# Reading an antibody interface on a Rhodanobacteraceae integrase

The starting design was an antibody Fv set against a largely helical surface of a Rhodanobacteraceae integrase, possibly a single domain of it. All structures and binding outcomes here came from computation, not measurement.

Target: MTLRKPHSGKYLRPASEIALQSEQRLHKSLVRIGNDAAHYLRCFRTAHGRQLALNRVNAGIYVWTEAVWEHAPNRFQTMRKKRYTEHQPRIATLEANAARLYKGNPADYWCFPTLGDLDAFTDWYKAL

Starting design: VH: EVQLQQSGPELVKPGASVKMSCKASGYTITGYSMHWVKQKPGQGLEWIGYIIPNTGDTKYNEKFKGKATLTSDKSSSTAYMELSSLTSEDSAVYYCARDSPLEYWGQGTLVTVSA VL: DIVMTQSPATLSVTPGDRVSLSCRASQSVGRFLHWYRQKSHESPRLLIKYATKLESGIPSRFSGSGSGSDFTLSINSVEPEDVGVYYCQNDYSVELTFGSGTKLEIK

Structure prediction before any mutation:
């Protein structure tokens, strides 16, 4: 990951190419929420109000969702990275930007191998 | 514009192997899977498997394990399928297609296995 | 394995007819069901994705319905260019499976 120097003189990790492509697809499919100034996270909601957050700095497609593992189609089983119980700490940026994914709620963390997997997951998730 | 250009037709003898290619253009192949589909003359479509060029991960239909081998070369944006120990049952058109749903398809590679 | 059953195997129609093609899955696939058309000597072409979503560039006379295990592709006024074989396909699990196809012919 190559660091870029912003106008403030501090380095920020640039978003990976695949994370930027993922963000563009999510923008077309979901409702953008949260603070546009958050560099490392892009957050969205479905029309039904479920939240999703994209991690922008990882080399890959890493996504936070509400706790839905038990209901997910089998094709996504190997893409499950970590399940958080309501008590487990997690990245603080979620609190202000996608509160349903933050501590106090259970949440799931996913790694999608391809943009096609992200699209298939998003289509399923938004229907919940 | 997304395009998948497949290698030309192959006439091969039983017991031989053949390796065909699928060259992708108009997109970055590392973000997508590449699927392969078999179609015997006058018959339906049969899924062979996929490769994820970014990681090299593959998945195969159980029927084609040991028959088909999927590889890719990220630098040339090309996916490959090798068929081994050919028999007349392998005579078919073989398609590559990007992702699922299979939105973009190559033109097909005809393989004819003849004594 | 999820078995996809298509009916009828062949459908002979007159231009302007309204037609429906059936696809049934041996177990629920939710909305993970896609429709393709293959014209003679051509590659298949995606028509409908996720049971009901019309692919960009496909005429509005095509539509899809259903969820779970029973799905329908409809053409509300068949045109001569619609001749071909129609396949349904699921990707609910890692392995993809196709139906056997429905051949659409003009009388």
């Amino acid at each position: 990951m190559t660091l870029r120097k912003p106008h403030s003189g501090k380095y920020l990790r640039p978003a990976s190419e695949i994370a930027l492509q993922s963000e563009q697809r999510l923008h077309k499919s979901l409702v953008r929420i949260g603070n546009d100034a958050a560099h490392y996270l892009r957050c969205f909601r479905t029309a039904h109000g479920r939240q999703l957050a994209l991690n922008r700095v990882n080399a890959g497609i890493y996504v936070w969702t509400e706790a839905v593992w038990e209901h997910a189609p089998n094709r996504f089983q190997t893409m499950r990275k970590k399940r958080y119980t309501e008590h487990q700490p997690r990245i603080a940026t979620l609190e202000a930007n996608a509160a349903r994914l933050y501590k106090g709620n259970p949440a799931d963390y996913w790694c999608f191998p391809t943009l096609g997997d992200l699209d298939a997951f998003t289509d399923w998730y938004k229907a919940l | 514009e997304v395009q998948l250009q497949q290698s030309g037709p192959e006439l091969v003898k039983p017991g031989a192997s053949v390796k065909m290619s699928c060259k992708a253009s108009g997109y970055t192949i590392t973000g997508y899977s590449m699927h392969w589909v078999k179609q015997k003359p006058g018959q339906g479509l049969e899924w062979i498997g996929y490769i994820i060029p970014n990681t090299g991960d593959t998945k195969y239909n159980e029927k084609f394990k040991g028959k088909a081998t999927l590889t890719s070369d990220k630098s040339s944006s090309t996916a490959y399928m090798e068929l081994s120990s050919l028999t007349s049952e392998d005579s078919a058109v073989y398609y590559c297609a990007r992702d699922s749903p299979l939105e973009y398809w190559g033109q097909g590679t005809l393989v004819t296995v003849s004594a | 394995d999820i078995v996809m059953t298509q009916s009828p195997a062949t459908l002979s129609v007159t231009p302007g007819d309204r037609v429906s093609l059936s696809c049934r899955a041996s177990q629920s696939v939710g909305r993970f069901l896609h429709w393709y058309r293959q014209k003679s000597h051509e590659s298949p072409r995606l028509l409908i994705k996720y049971a009901t979503k019309l692919e960009s560039g496909i005429p509005s006379r095509f539509s899809g319905s259903g969820s779970g295990s029973d799905f329908t592709l409809s053409i509300n006024s068949v045109e001569p260019e619609d001749v071909g074989v129609y396949y349904c396909q699921n990707d609910y699990s890692v392995e993809l499976t196709f139906g056997s196809g429905t051949k659409l012919e003009i009388k």

Numbering runs sequentially along each chain, without an antibody scheme. Heavy-chain Gly31, Tyr32, Ile52 and Asp99 met the target around Arg25 and Thr114 to Gly116. Light-chain Phe32 lay against a largely hydrophobic patch, while light-chain Asp91 formed a salt bridge with target Arg75, and light-chain Arg31 and Lys53 did so with target Asp123.

## CDR-H1 and CDR-L1

The first round swapped heavy-chain Gly31 to Met, and predicted binding went up. Glycine had offered only a backbone hydrogen bond to target Leu115. Methionine kept it and also packed against target Glu17, Ile18, Gln21 and Leu115, its flexible, nonpolar side chain probably covering surface that had been bare. Met31 joined the running best.

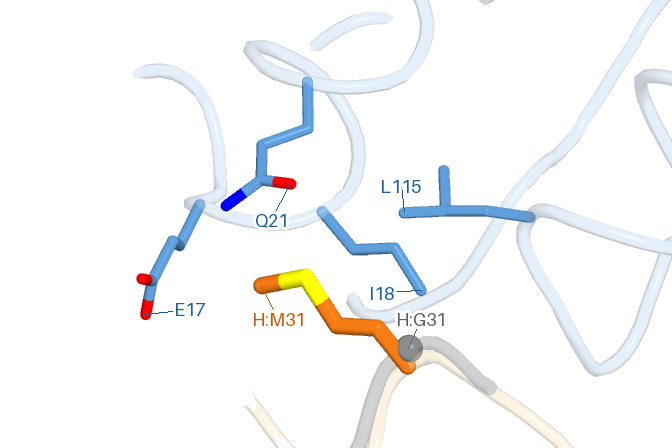
Heavy-chain Gly31 to Met near target Glu17, Ile18, Gln21 and Leu115, with the old side chain gray, the new one orange and the target blue. Here and below, any dashes link polar atoms that lie close in one sampled model; only those that persist from model to model count as bonds in the text.

Taken on its own, heavy-chain Ser33 to Asp appeared to disfavor modelled binding strongly. Serine had just grazed target Thr114, whereas aspartate put a negative charge near target Asp117, and heavy-chain Asp99 lost its hydrogen bond to the target Gly116 backbone. Repulsion was the likely cause, and Ser33 stayed.

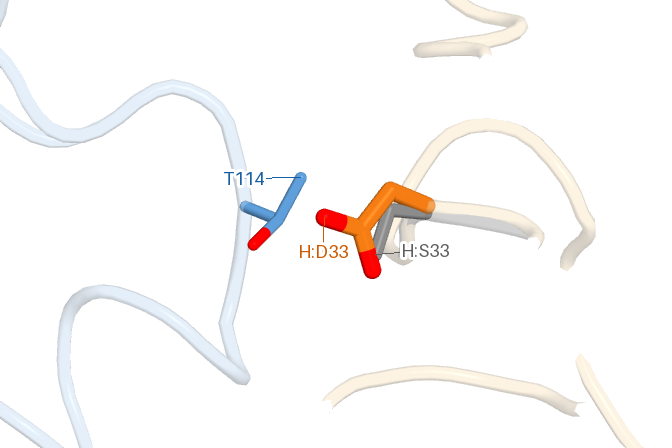
Heavy-chain Ser33 to Asp beside target Thr114.

With light-chain Phe32 swapped to Trp, the binder's hold was predicted to loosen sharply. Both rings packed against target Pro73, Arg75, Phe76, Ala120 and Trp124, so the contacts did not explain the drop. The larger ring may have fitted less comfortably, and Phe32 was kept.

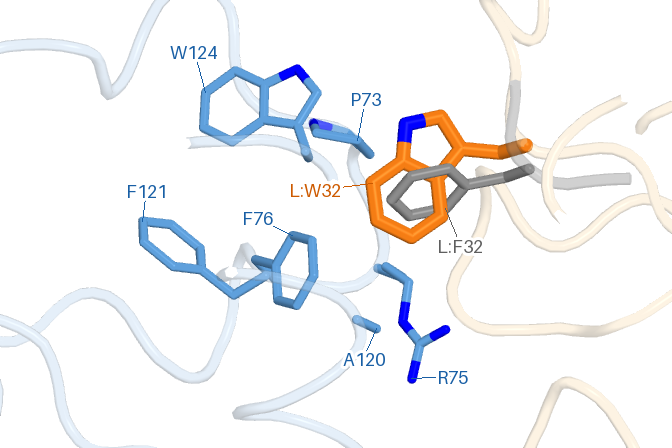
Light-chain Phe32 to Trp among target Pro73, Arg75, Phe76, Ala120, Phe121 and Trp124.

Heavy-chain Met31 to Asp brought a large predicted loss in complex formation. The complex could no longer be placed with confidence, leaving no new contacts to read. A short, charged side chain plausibly suited neither the nonpolar Ile18 and Leu115 of the target nor its acidic Glu17. Met31 remained.

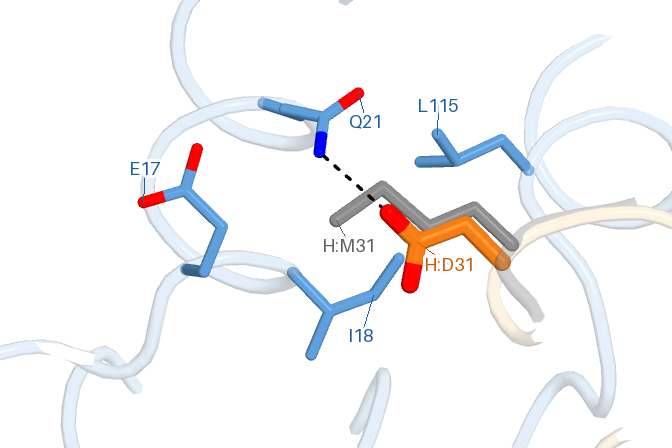
Heavy-chain Met31 to Asp near target Glu17, Ile18, Gln21 and Leu115.

## CDR-L3 and the heavy-chain contacts near Leu115

For light-chain Ser93 to Asn, the computed direction of binding was upward. Serine had only brushed target Asn74 and Arg75, while asparagine formed a hydrogen bond to Asn74. Its slightly longer polar side chain seemed to supply the necessary reach. The running best now carried Asn93 along with heavy-chain Met31.

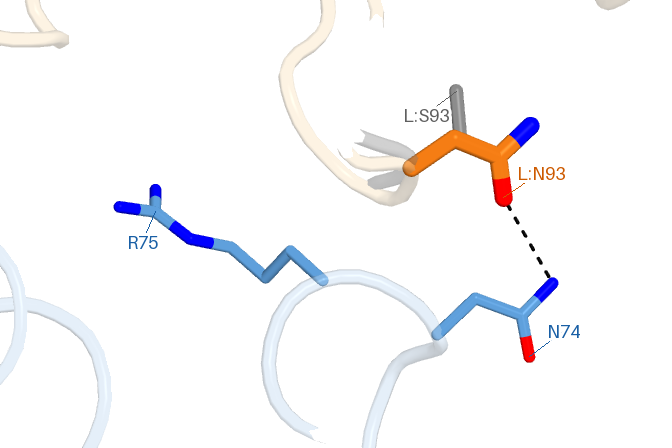
Light-chain Ser93 to Asn beside target Asn74 and Arg75.

By itself, heavy-chain Ile52 to Thr looked roughly neutral for predicted binding. Isoleucine had rested on target Pro113 and Thr114, but the smaller threonine scarcely reached Pro113, and heavy-chain Tyr32 stopped packing against target Arg25. Those contacts apparently contributed little. The running best kept Ile52.

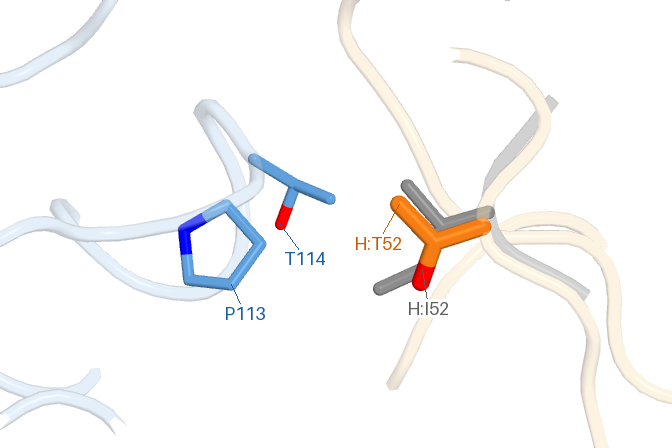
Heavy-chain Ile52 to Thr beside target Pro113 and Thr114.

The next round combined heavy-chain Met31 to Asp with light-chain Tyr92 to Gly, and the modelled hold became far weaker. No reliable arrangement of the complex emerged. Tyr92 had packed on target Pro73 and Asn74 and made backbone hydrogen bonds to Asn74 and Arg75. Because Asp31 alone had already caused a large drop, the cost of removing that ring remained unknown. Neither swap was kept.

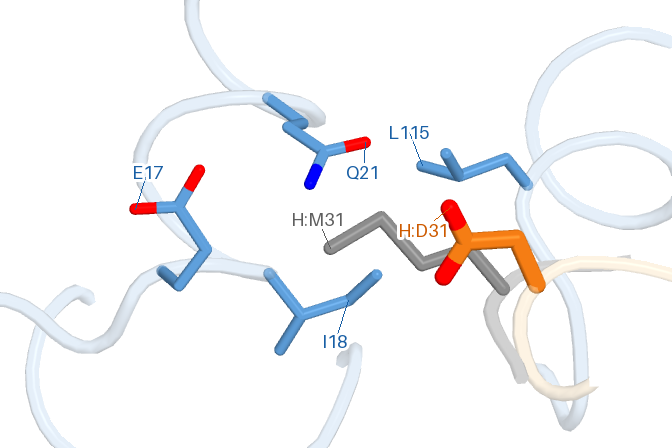
Heavy-chain Met31 to Asp, one of this round's two swaps, near target Glu17, Ile18, Gln21 and Leu115.

## Around target Gly116 and Asp117

Heavy-chain Asp99 to Val, in CDR-H3, produced a large computed loss in binding. Aspartate had hydrogen-bonded to the target Gly116 backbone, and with valine the binder's position became uncertain. A branched, nonpolar group may have sat poorly against that polar backbone. Asp99 stayed.

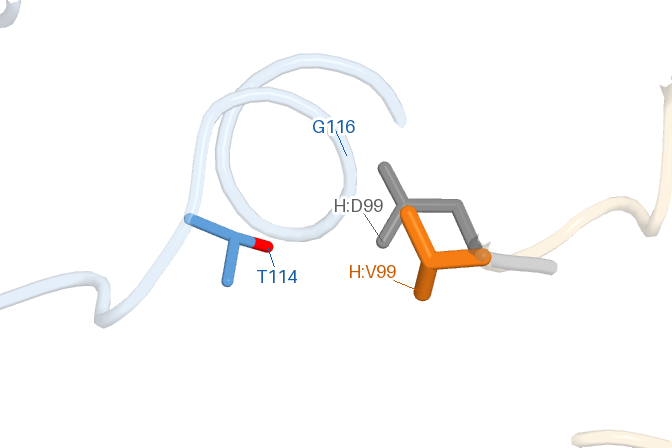
Heavy-chain Asp99 to Val near target Thr114 and Gly116.

When heavy-chain Asp99 went to Asn, predicted binding moved little either way. Asparagine gave up the hydrogen bond and made only glancing contact with target Thr114 and Gly116. Neither the charge nor that bond seemed essential, so their loss alone was unlikely to explain the valine result. The running best was unchanged.

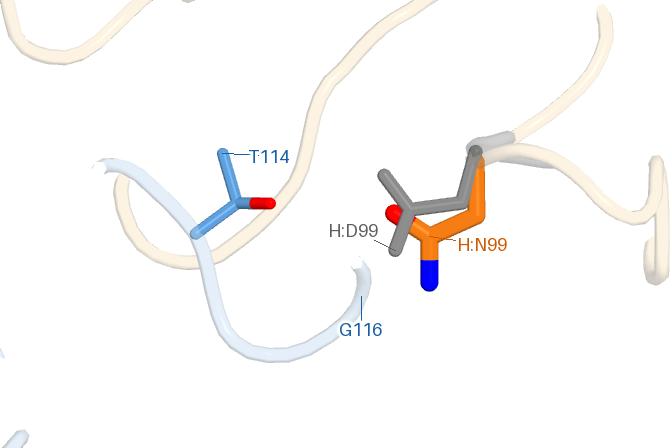
Heavy-chain Asp99 to Asn near target Thr114 and Gly116.

On its own, heavy-chain Ser33 to His appeared to weaken modelled binding. Histidine packed on target Thr114 and Asp117 and hydrogen-bonded to Asp117, far more engagement than serine's light touch. The added contacts did not account for the decline, though the rigid ring may have been awkward to accommodate. Ser33 was retained.

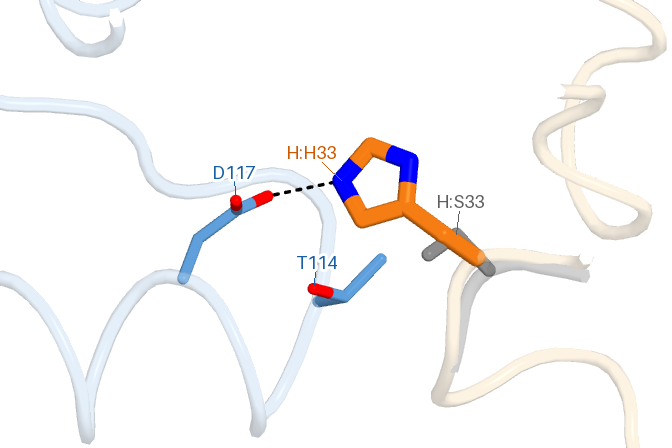
Heavy-chain Ser33 to His beside target Thr114 and Asp117.

With heavy-chain Asp99 swapped to Ser, the binder's grip was expected to stay about the same. Serine hardly reached target Gly116, and heavy-chain Tyr32 lost its packing on target Arg25. However, heavy-chain Ser100 now packed on Gly116 and hydrogen-bonded to target Arg75, perhaps compensating. Position 99 seemed tolerant of small polar residues, and Asp99 stayed in the running best.

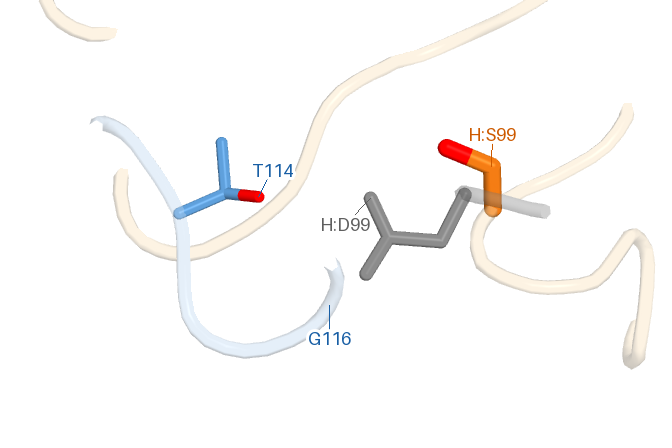
Heavy-chain Asp99 to Ser near target Thr114 and Gly116.

## The neighborhood of target Arg75

Light-chain Phe32 to Ile meant a predicted loss in complex formation. Of the patch that phenylalanine had covered, isoleucine reached only target Pro73. Light-chain Tyr50 gained a hydrogen bond to the target Ala120 backbone, while heavy-chain Tyr32 lost its packing on target Arg25. Together with the tryptophan result, this suggested a site sized for a phenyl ring, and Phe32 remained.

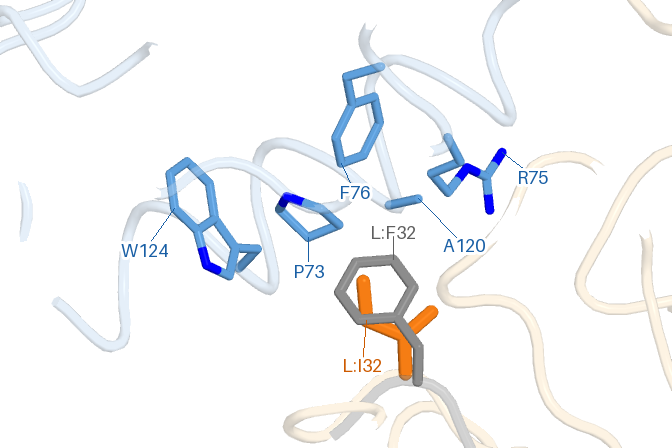
Light-chain Phe32 to Ile among target Pro73, Arg75, Phe76, Ala120 and Trp124.

Heavy-chain Ser33 to Arg and heavy-chain Leu102 to Phe came together, and computed binding rose. Arg33 formed a salt bridge with target Asp117, despite lying near the like-charged target Arg75. Position 102 made no lasting target contact with either residue. Heavy-chain Asp99 traded its bond to target Gly116 for one to Thr114, packed on Gly116 and sat near the like-charged Asp117, while heavy-chain Tyr32 lost its packing on target Arg25.

The salt bridge was an appealing explanation, given how aspartate had fared at position 33. Neither swap was tested alone, though, and Phe102 could have helped by shaping its loop. Both entered the running best.

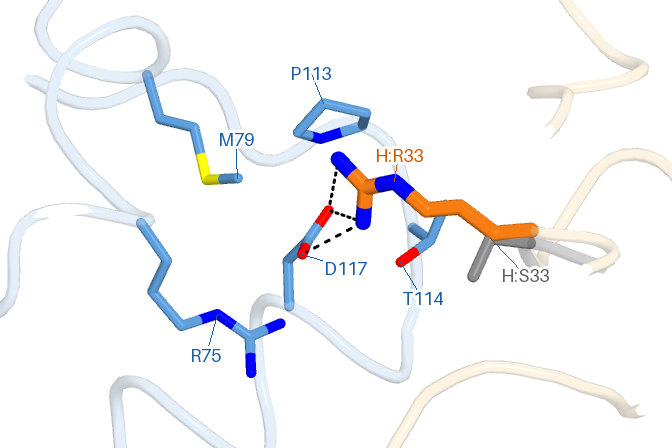
Heavy-chain Ser33 to Arg near target Arg75, Met79, Pro113, Thr114 and Asp117.

Taken alone, light-chain Asn93 to Arg appeared to work against predicted binding. Arginine packed on target Asn74 but lacked asparagine's hydrogen bond to it. Light-chain Tyr92 also lost its backbone bond to Asn74, and heavy-chain Asp99 its packing on target Gly116. A new backbone-mediated bond between light-chain Asp91 and target Arg75 apparently did not make up the difference, and Asn93 stayed.

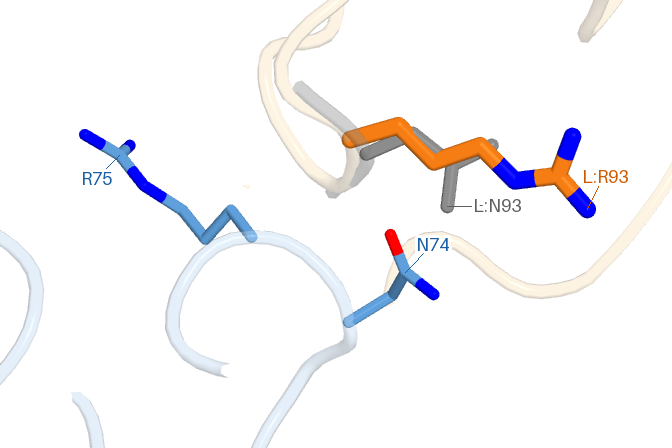
Light-chain Asn93 to Arg beside target Asn74 and Arg75.

## What this target wants

The best design carried heavy-chain Met31, Arg33 and Phe102 with light-chain Asn93. It was predicted to bind far better than the starting design, with a confidently modelled interface.

Final design: VH: EVQLQQSGPELVKPGASVKMSCKASGYTITMYRMHWVKQKPGQGLEWIGYIIPNTGDTKYNEKFKGKATLTSDKSSSTAYMELSSLTSEDSAVYYCARDSPFEYWGQGTLVTVSA VL: DIVMTQSPATLSVTPGDRVSLSCRASQSVGRFLHWYRQKSHESPRLLIKYATKLESGIPSRFSGSGSGSDFTLSINSVEPEDVGVYYCQNDYNVELTFGSGTKLEIK

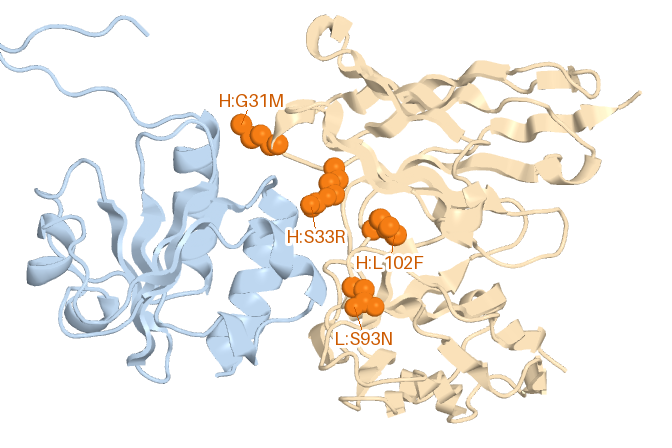
The whole final complex, with the target pale blue, the binder pale orange and side chains that differ from the start as orange spheres.

On the heavy chain, the predictions favored a long nonpolar side chain at 31, against target Ile18 and Leu115, and a small polar one at 99. They favored arginine at 33, facing target Asp117, although only in company with Phe102. Position 52 accepted either isoleucine or threonine.

On the light chain, they favored phenylalanine at 32 and a compact hydrogen-bonding residue at 93, facing target Asn74. The salt bridges from Arg31 and Lys53 to target Asp123, and from Asp91 to target Arg75, persisted but were never tested directly.

The predictions argued against aspartate at heavy-chain 31 or 33, histidine at heavy-chain 33, valine at heavy-chain 99, tryptophan or isoleucine at light-chain 32, and arginine at light-chain 93. Throughout, a suitable size and charge seemed to matter more than simply adding contacts.